# Side chains at the interface of a minibinder and a rubrerythrin domain

The target was a rubrerythrin diiron-binding domain-containing protein from Lachnospiraceae.

Target sequence: MTEEIKNIFMEAQKGELDAVIMYNMLADAMGSENKEIAESLRKIAKDEGKHAAIFKKLTGEAVVPDDAQAKYVCGLLPAIGAKTLFANMAKGEYDSIEKFKGLQDEYPELRVIVEDEPKHGDALIKMSEITG

Starting minibinder: MSKVEQFKDAWFNSDSKKEMVARMKKVLRSLPWDKEEFHRNILEMIAFLKKNKKDKKLDIILSTAREAVEKDDSWRRIKFLFSFALVHL

This is the structural model for those sequences.
Amino acid sequence: MTEEIKNIFMEAQKGELDAVIMYNMLADAMGSENKEIAESLRKIAKDEGKHAAIFKKLTGEAVVPDDAQAKYVCGLLPAIGAKTLFANMAKGEYDSIEKFKGLQDEYPELRVIVEDEPKHGDALIKMSEITG
Amino acid sequence: MSKVEQFKDAWFNSDSKKEMVARMKKVLRSLPWDKEEFHRNILEMIAFLKKNKKDKKLDIILSTAREAVEKDDSWRRIKFLFSFALVHL
């Protein structure tokens, strides 16, 4: 593993762990009145935790998450609305796999991540449509 | 061309919205490692978008990104918020 690839995986590891916090805080913010959406957000959070574990195995290093991204996104929720928030987040999920192009043959562990992220995008689109 | 000029060029001279956003994301990824230069470029690009696109939700997202710069937040969080604005375009 080159230092460049290790840095990509370290950054991805942090991003996945921060995303776990973000998706769970969003699920809490949606509350009992949006139970289907909250459950779907928590399922995404679980997948992000699985992805973080994959990156940790690849890098051999622990990364400390923080809640700053989660706080920004949760603040945007009432400010721009759930429909817009989820639609924009879906675009981010679809775009997230670009950095792994060309790496999946050498790192087949990435294939589950590349398969999952578009499914998360699809789930976020559905959430956006439900709240619309 | 400077990074800000490349960003403005993407706005005025792209053949599609998809191309424009892709070019803007490329500029964002290429910003210099120097913190003061990074902050200056982000603030100029924020100001440009606020002036050239009248969209209330975009304005809120851009203001959140500006706040992150003013708080000297991490590059990761600033880039996340600015990218969130770009996908909104």
């Amino acid at each position: 593993m080159t230092e460049e690839i290790k840095n990509i995986f370290m950054e991805a590891q942090k991003g996945e762990l921060d995303a776990v916090i973000m998706y769970n805080m969003l699920a809490d913010a949606m509350g009992s009145e949006n139970k289907e959406i909250a459950e779907s957000l928590r399922k995404i959070a679980k997948d992000e935790g699985k992805h973080a574990a994959i990156f940790k195995k690849l890098t051999g290093e622990a990364v400390v998450p923080d809640d700053a991204q989660a706080k920004y996104v949760c603040g945007l929720l009432p400010a721009i609305g759930a429909k817009t928030l989820f639609a924009n987040m879906a675009k981010g999920e679809y775009d997230s796999i670009e950095k792994f192009k060309g790496l999946q043959d050498e790192y087949p562990e990435l294939r589950v991540i590349v398969e999952d992220e578009p499914k998360h995008g699809d789930a976020l689109i559905k959430m956006s449509e439900i709240t619309g | 061309m400077s990074k800000v000029e490349q960003f403005k060029d993407a706005w005025f001279n792209s053949d599609s919205k998809k191309e424009m956003v892709a070019r803007m994301k490329k500029v964002l990824r290429s910003l210099p490692w120097d913190k003061e230069e990074f902050h200056r470029n982000i603030l100029e690009m924020i100001a440009f978008l606020k002036k050239n696109k009248k969209d209330k939700k975009l304005d809120i997202i851009l203001s959140t990104a500006r706040e992150a710069v003013e708080k000297d937040d991490s590059w990761r969080r600033i880039k996340f918020l600015f990218s969130f604005a770009l996908v909104h375009l």

All structures and binding outcomes here were computed, and none was measured.

## Binder helices 4 and 5, beside target Y72 and I80

Our first mutant combined K25H, I60W and H88K, and our model estimated that it greatly diminished binding. The binder lost K25's salt bridge to target D95 and H88's hydrogen bond to target N88. Its I60 had rested against target A79 and I80, but tryptophan kept only A79. The pose also shifted, and binder K57 let go of target I80 and T84. The bulky ring may have displaced helix 4, though we could not separate the three edits.

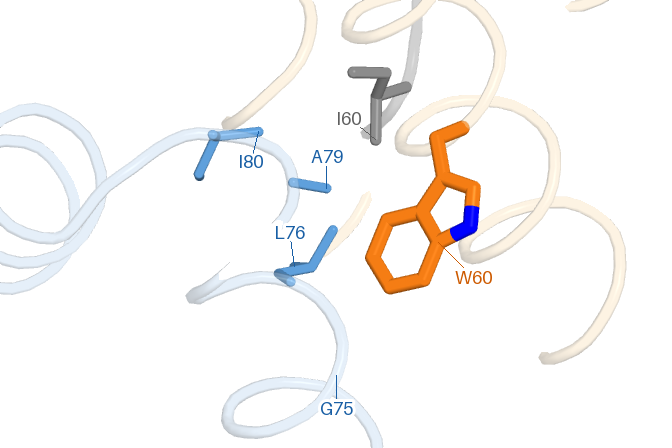
I60W beside target G75, L76, A79 and I80, with the old side chain gray, the new one orange and target residues blue. These views use one predicted model apiece and draw its polar contacts as dashes; the text follows the consensus of the predictions, so the two can differ.

With K57Y, R77W and H88T, again made on the starting design, the binder was predicted to hold the target far less firmly. Each original side chain had made a polar contact: K57 with target T84 and the I80 backbone, R77 with target D66, and H88 with target N88. The mutant could not be placed reliably, so we could not say what the replacements did.

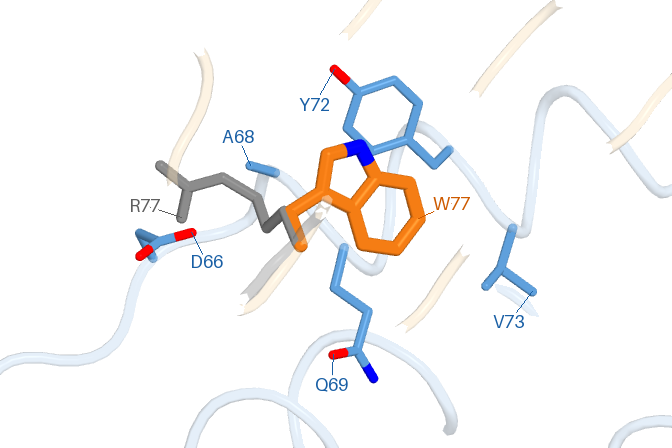
R77W, laid onto the earlier design's pose, near target D66, A68, Q69, Y72 and V73.

The R77T mutant, set against the start, was a much stronger binder in the prediction. Arginine, on helix 5, had formed a salt bridge with target D66 and leaned on target A68 and Y72. Threonine gave up the bridge but kept Y72, while on helix 4, binder T64 reached target L76 and binder E67 reached target Y72. A compact side chain probably let the helices settle closer, which mattered more than an ion pair. This became the current lead.

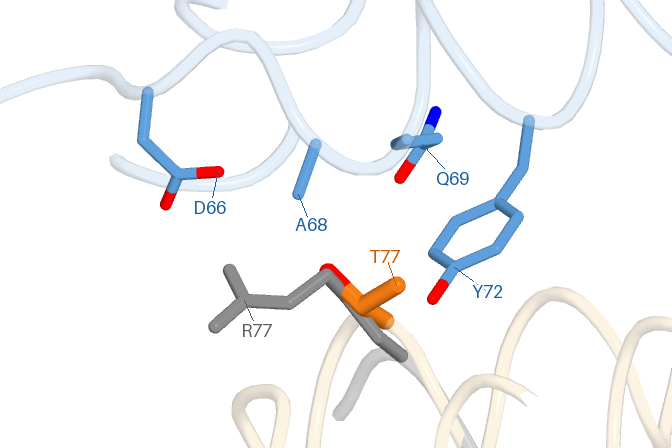
R77T with target D66, A68, Q69 and Y72.

Our model estimated that L81M, one turn along helix 5, left binding about the same. Leucine and methionine both lay against target Y72, while target L76 traded binder T64 for binder I61 as a neighbor. Either hydrophobic side chain seemed to suit the ring, and we kept L81.

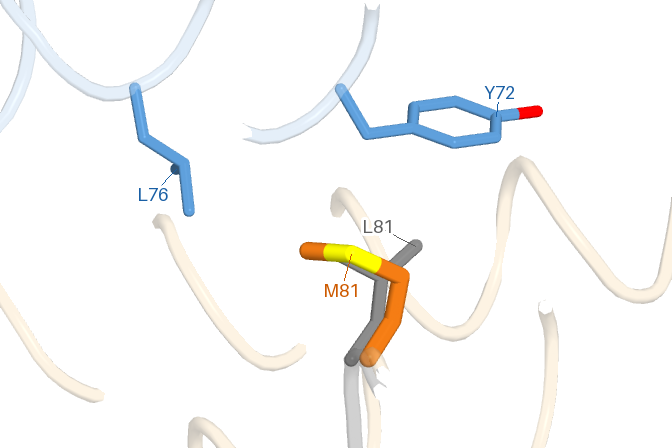
L81M beside target Y72 and L76.

With A68M, on its helix 4, the binder was expected to hold the target far less firmly. Methionine touched target Y72 as alanine had, but binder T64 lost target L76 and binder E67 lost target Y72. Those were the very contacts that had arrived with R77T, suggesting that the longer side chain propped the surfaces apart. Alanine stayed.

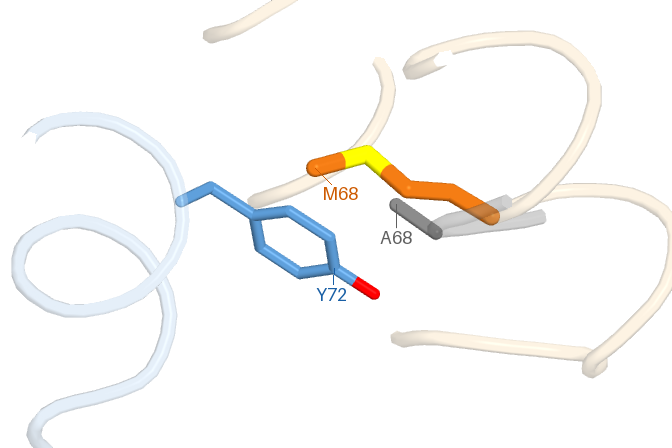
Binder edit A68M next to target Y72.

## The charged patches at target E11 and D95

The mutant with K25Q, I60M and R76E, set against the current lead, was a weaker predicted binder. Binder R76 had formed a salt bridge with target E11, and glutamate put a negative charge beside that acid. Binder Q25 only grazed target D95, where lysine had made another bridge, while binder M60 preserved the packing on target A79 and I80. Poorer charge matching was a plausible cause, though no edit was tested alone.

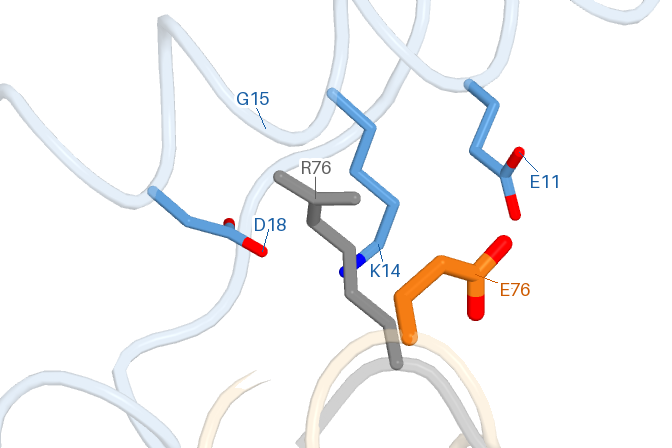
R76E among target E11, K14, G15 and D18.

Next came K25H, W75R and R76S, which our model estimated boosted binding. Binder S76 gave up arginine's salt bridge to target E11, but binder R75 supplied one, where tryptophan had made no lasting contact. Binder H25 rested against target D95 without lysine's bridge, and binder R29 now paired with that acid. Binder W33 also settled onto target N7 and E11.

So both acids had found new positive partners, which may have helped, although the gain belonged to the edits as a group. We carried all three forward with R77T as the current lead.

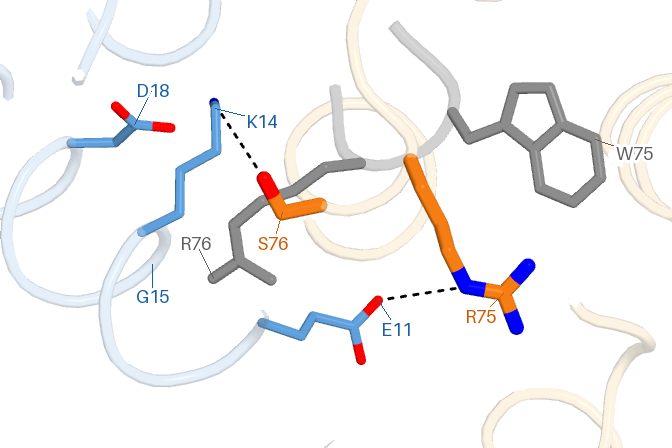
R76S and W75R near target E11, K14, G15 and D18.

## Along helix 4 and around target L76

With E70L, the modelled binder held the target about as firmly. Neither glutamate nor leucine at this helix 4 position stayed in touch with the target, which probably explained why removing a charge mattered so little. We left the edit behind.

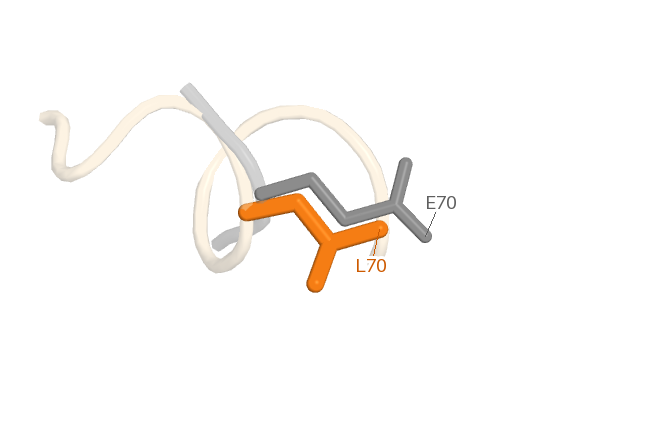
E70L, with no target residue close enough to be drawn.

The I60V mutant was computed to be roughly equivalent to the current lead. Isoleucine had packed against target A79 and I80, whereas valine, one carbon smaller, only brushed target L76 and A79. Snug packing here appeared dispensable, but with nothing gained, I60 remained.

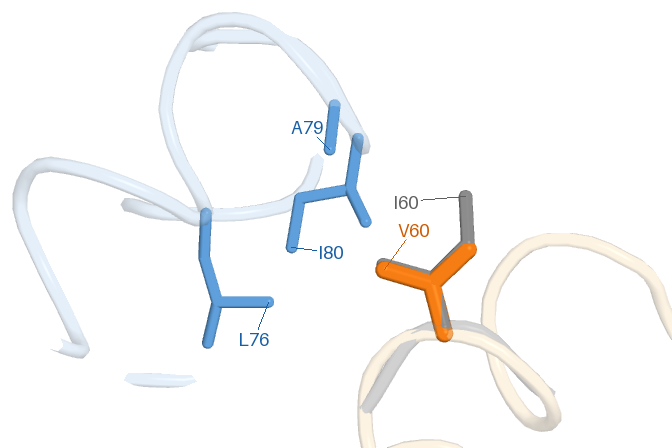
I60V facing target L76, A79 and I80.

Our model estimated that F84M, on helix 5, did not appreciably change binding. Phenylalanine had spanned a largely hydrophobic patch of target L76, I80, L85, N88 and M89. Methionine reached just L85 and N88, so partial coverage by a nonpolar side chain seemed enough. The current lead kept F84.

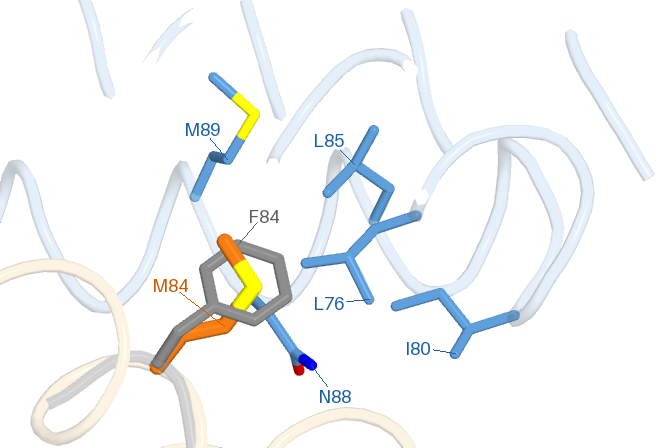
F84M against target L76, I80, L85, N88 and M89.

## The binder loop at W33 and the polar contacts of K57

With W33R, the binder was predicted to hold on about as firmly as before. Tryptophan in this loop had covered target N7 and E11, and arginine retained only N7. Binder R29 also lost its bridge to target D95, and binder K79 its packing on target E11. The contacts did not explain why these losses cost so little. We kept W33.

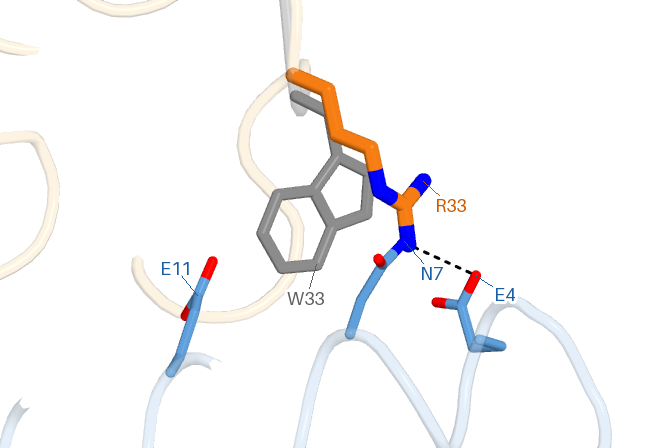
W33R near target E4, N7 and E11.

The K57W mutant, set against the current lead, was a far weaker binder in our model. Lysine, on helix 4, had lain along target I80 and T84, hydrogen bonding to T84 and to the I80 backbone. Tryptophan kept only the packing on I80, and farther away, binder H25 and R29 both lost target D95. A rigid ring apparently could not stand in for a flexible chain tipped with an amino group, so lysine stayed.

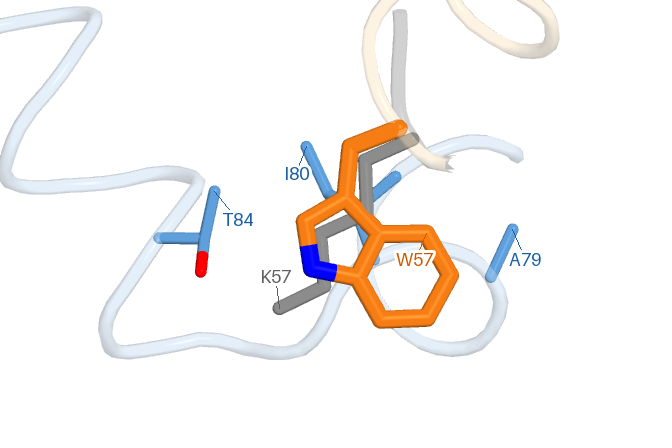
K57W beside target A79, I80 and T84.

## Binder position 84 and the target surface from L85 to K99

Our model estimated that F84W diminished binding. Compared with phenylalanine, tryptophan added target V73 and dropped target I80. Binder T64 regained target L76, but binder I60 lost target I80, and binder H88 lost its hydrogen bond to target N88. The larger ring may have fitted only by disturbing its neighbors, and we did not keep it.

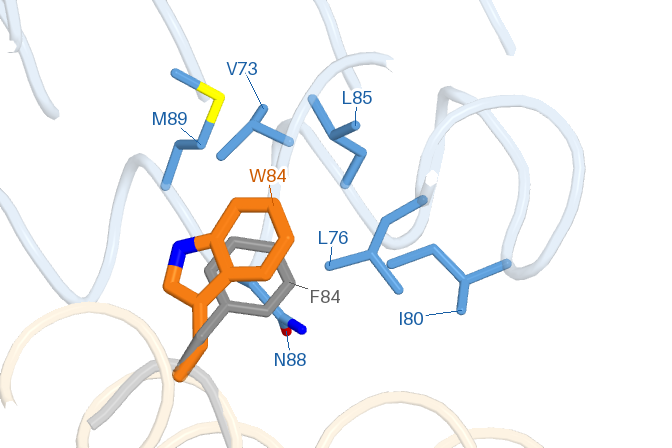
F84W among target V73, L76, I80, L85, N88 and M89.

With H25K, W33R and F84M together, the binder was expected to hold the target about as firmly as the current lead. Binder K25 and R33 replaced packing with salt bridges, to target D95 and E11 respectively, while binder M84 again touched only target L85 and N88. Meanwhile, binder R29 lost its bridge to target D95, and binder K79 its packing on target E11. The acids seemed mostly to have exchanged contacts, and the current lead stood.

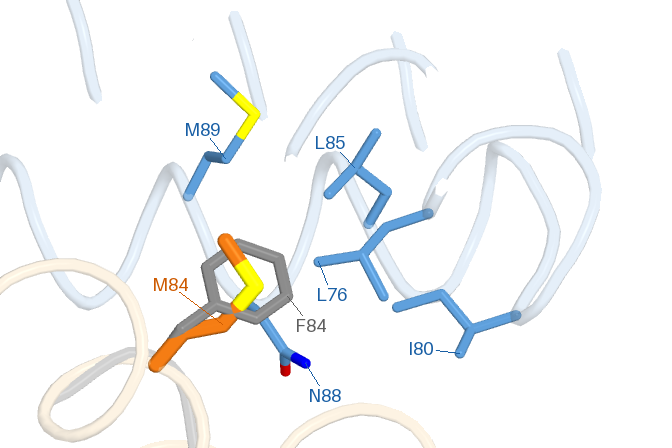
F84M, within the triple mutant, beside target L76, I80, L85, N88 and M89.

The mutant with H25F, R29W and F84I was an approximately equivalent binder by prediction. Binder F25 lay against target D95 as histidine had. Binder W29 gave up arginine's bridge to that acid and rested on target E98 and K99. Binder I84 touched only target N88 and M89, and binder V87 lost its backbone hydrogen bond to target K91. Aromatic packing may have offset the polar losses, but we adopted none of these edits.

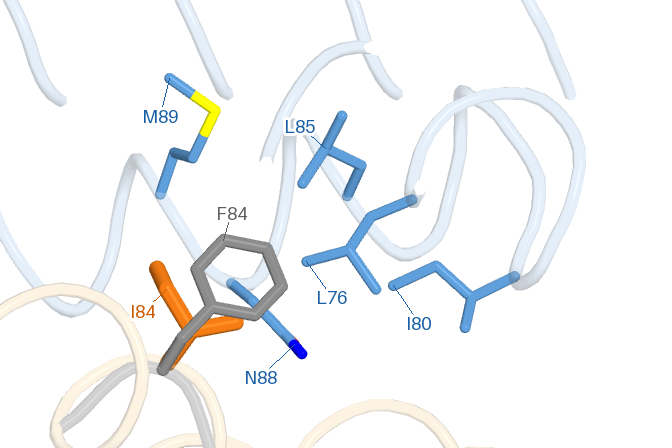
F84I with target L76, I80, L85, N88 and M89.

Our model estimated that F84L left binding essentially unchanged. Of the target residues under phenylalanine, leucine kept N88 and M89, and it added a backbone hydrogen bond to N88. As with methionine, a smaller hydrophobic side chain appeared sufficient without offering an advantage, so F84 stayed.

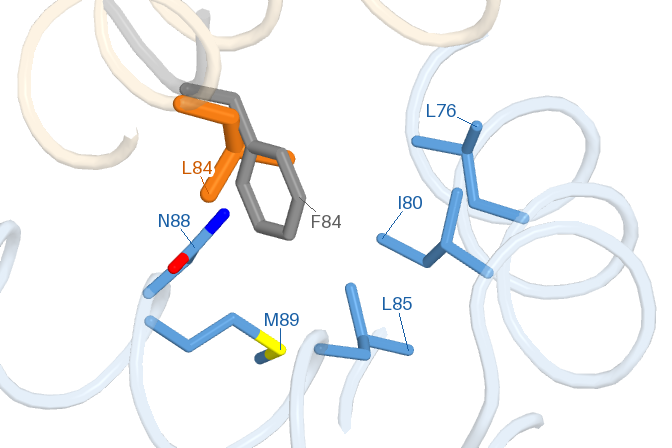
F84L facing target L76, I80, L85, N88 and M89.

## The interface as a whole

The best design carried K25H, W75R, R76S and R77T. It was predicted to bind far better than the start, with a confidently modelled interface.

Final sequence: MSKVEQFKDAWFNSDSKKEMVARMHKVLRSLPWDKEEFHRNILEMIAFLKKNKKDKKLDIILSTAREAVEKDDSRSTIKFLFSFALVHL

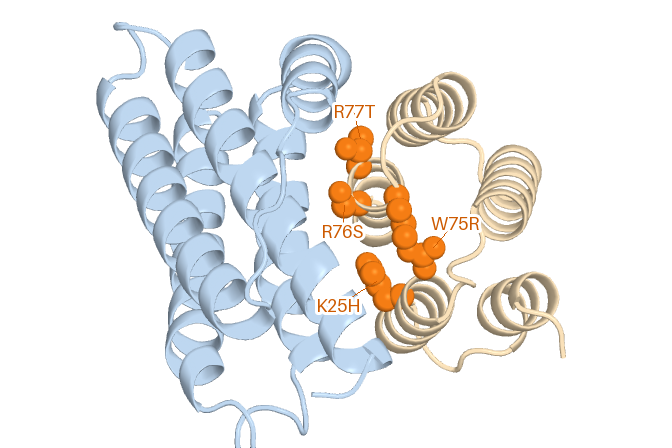
The final complex, with the target pale blue, the binder pale orange and side chains that differ from the start as orange spheres.

So what did this target want? Around target Y72, the predictions favored compact binder residues, alanine at 68 and threonine at 77, with leucine or methionine at 81. They favored lysine at binder position 57, hydrogen bonding to target I80 and T84, and a hydrophobic side chain no larger than phenylalanine at binder position 84. In the best design, binder R75 and K79 met target E11, binder H25 and R29 met target D95, and binder H88 met target N88, though none was shown individually to be essential.

The predictions argued against methionine at binder position 68, arginine at 77 and tryptophan at 57 or 84, and, less certainly, against an acidic side chain facing target E11.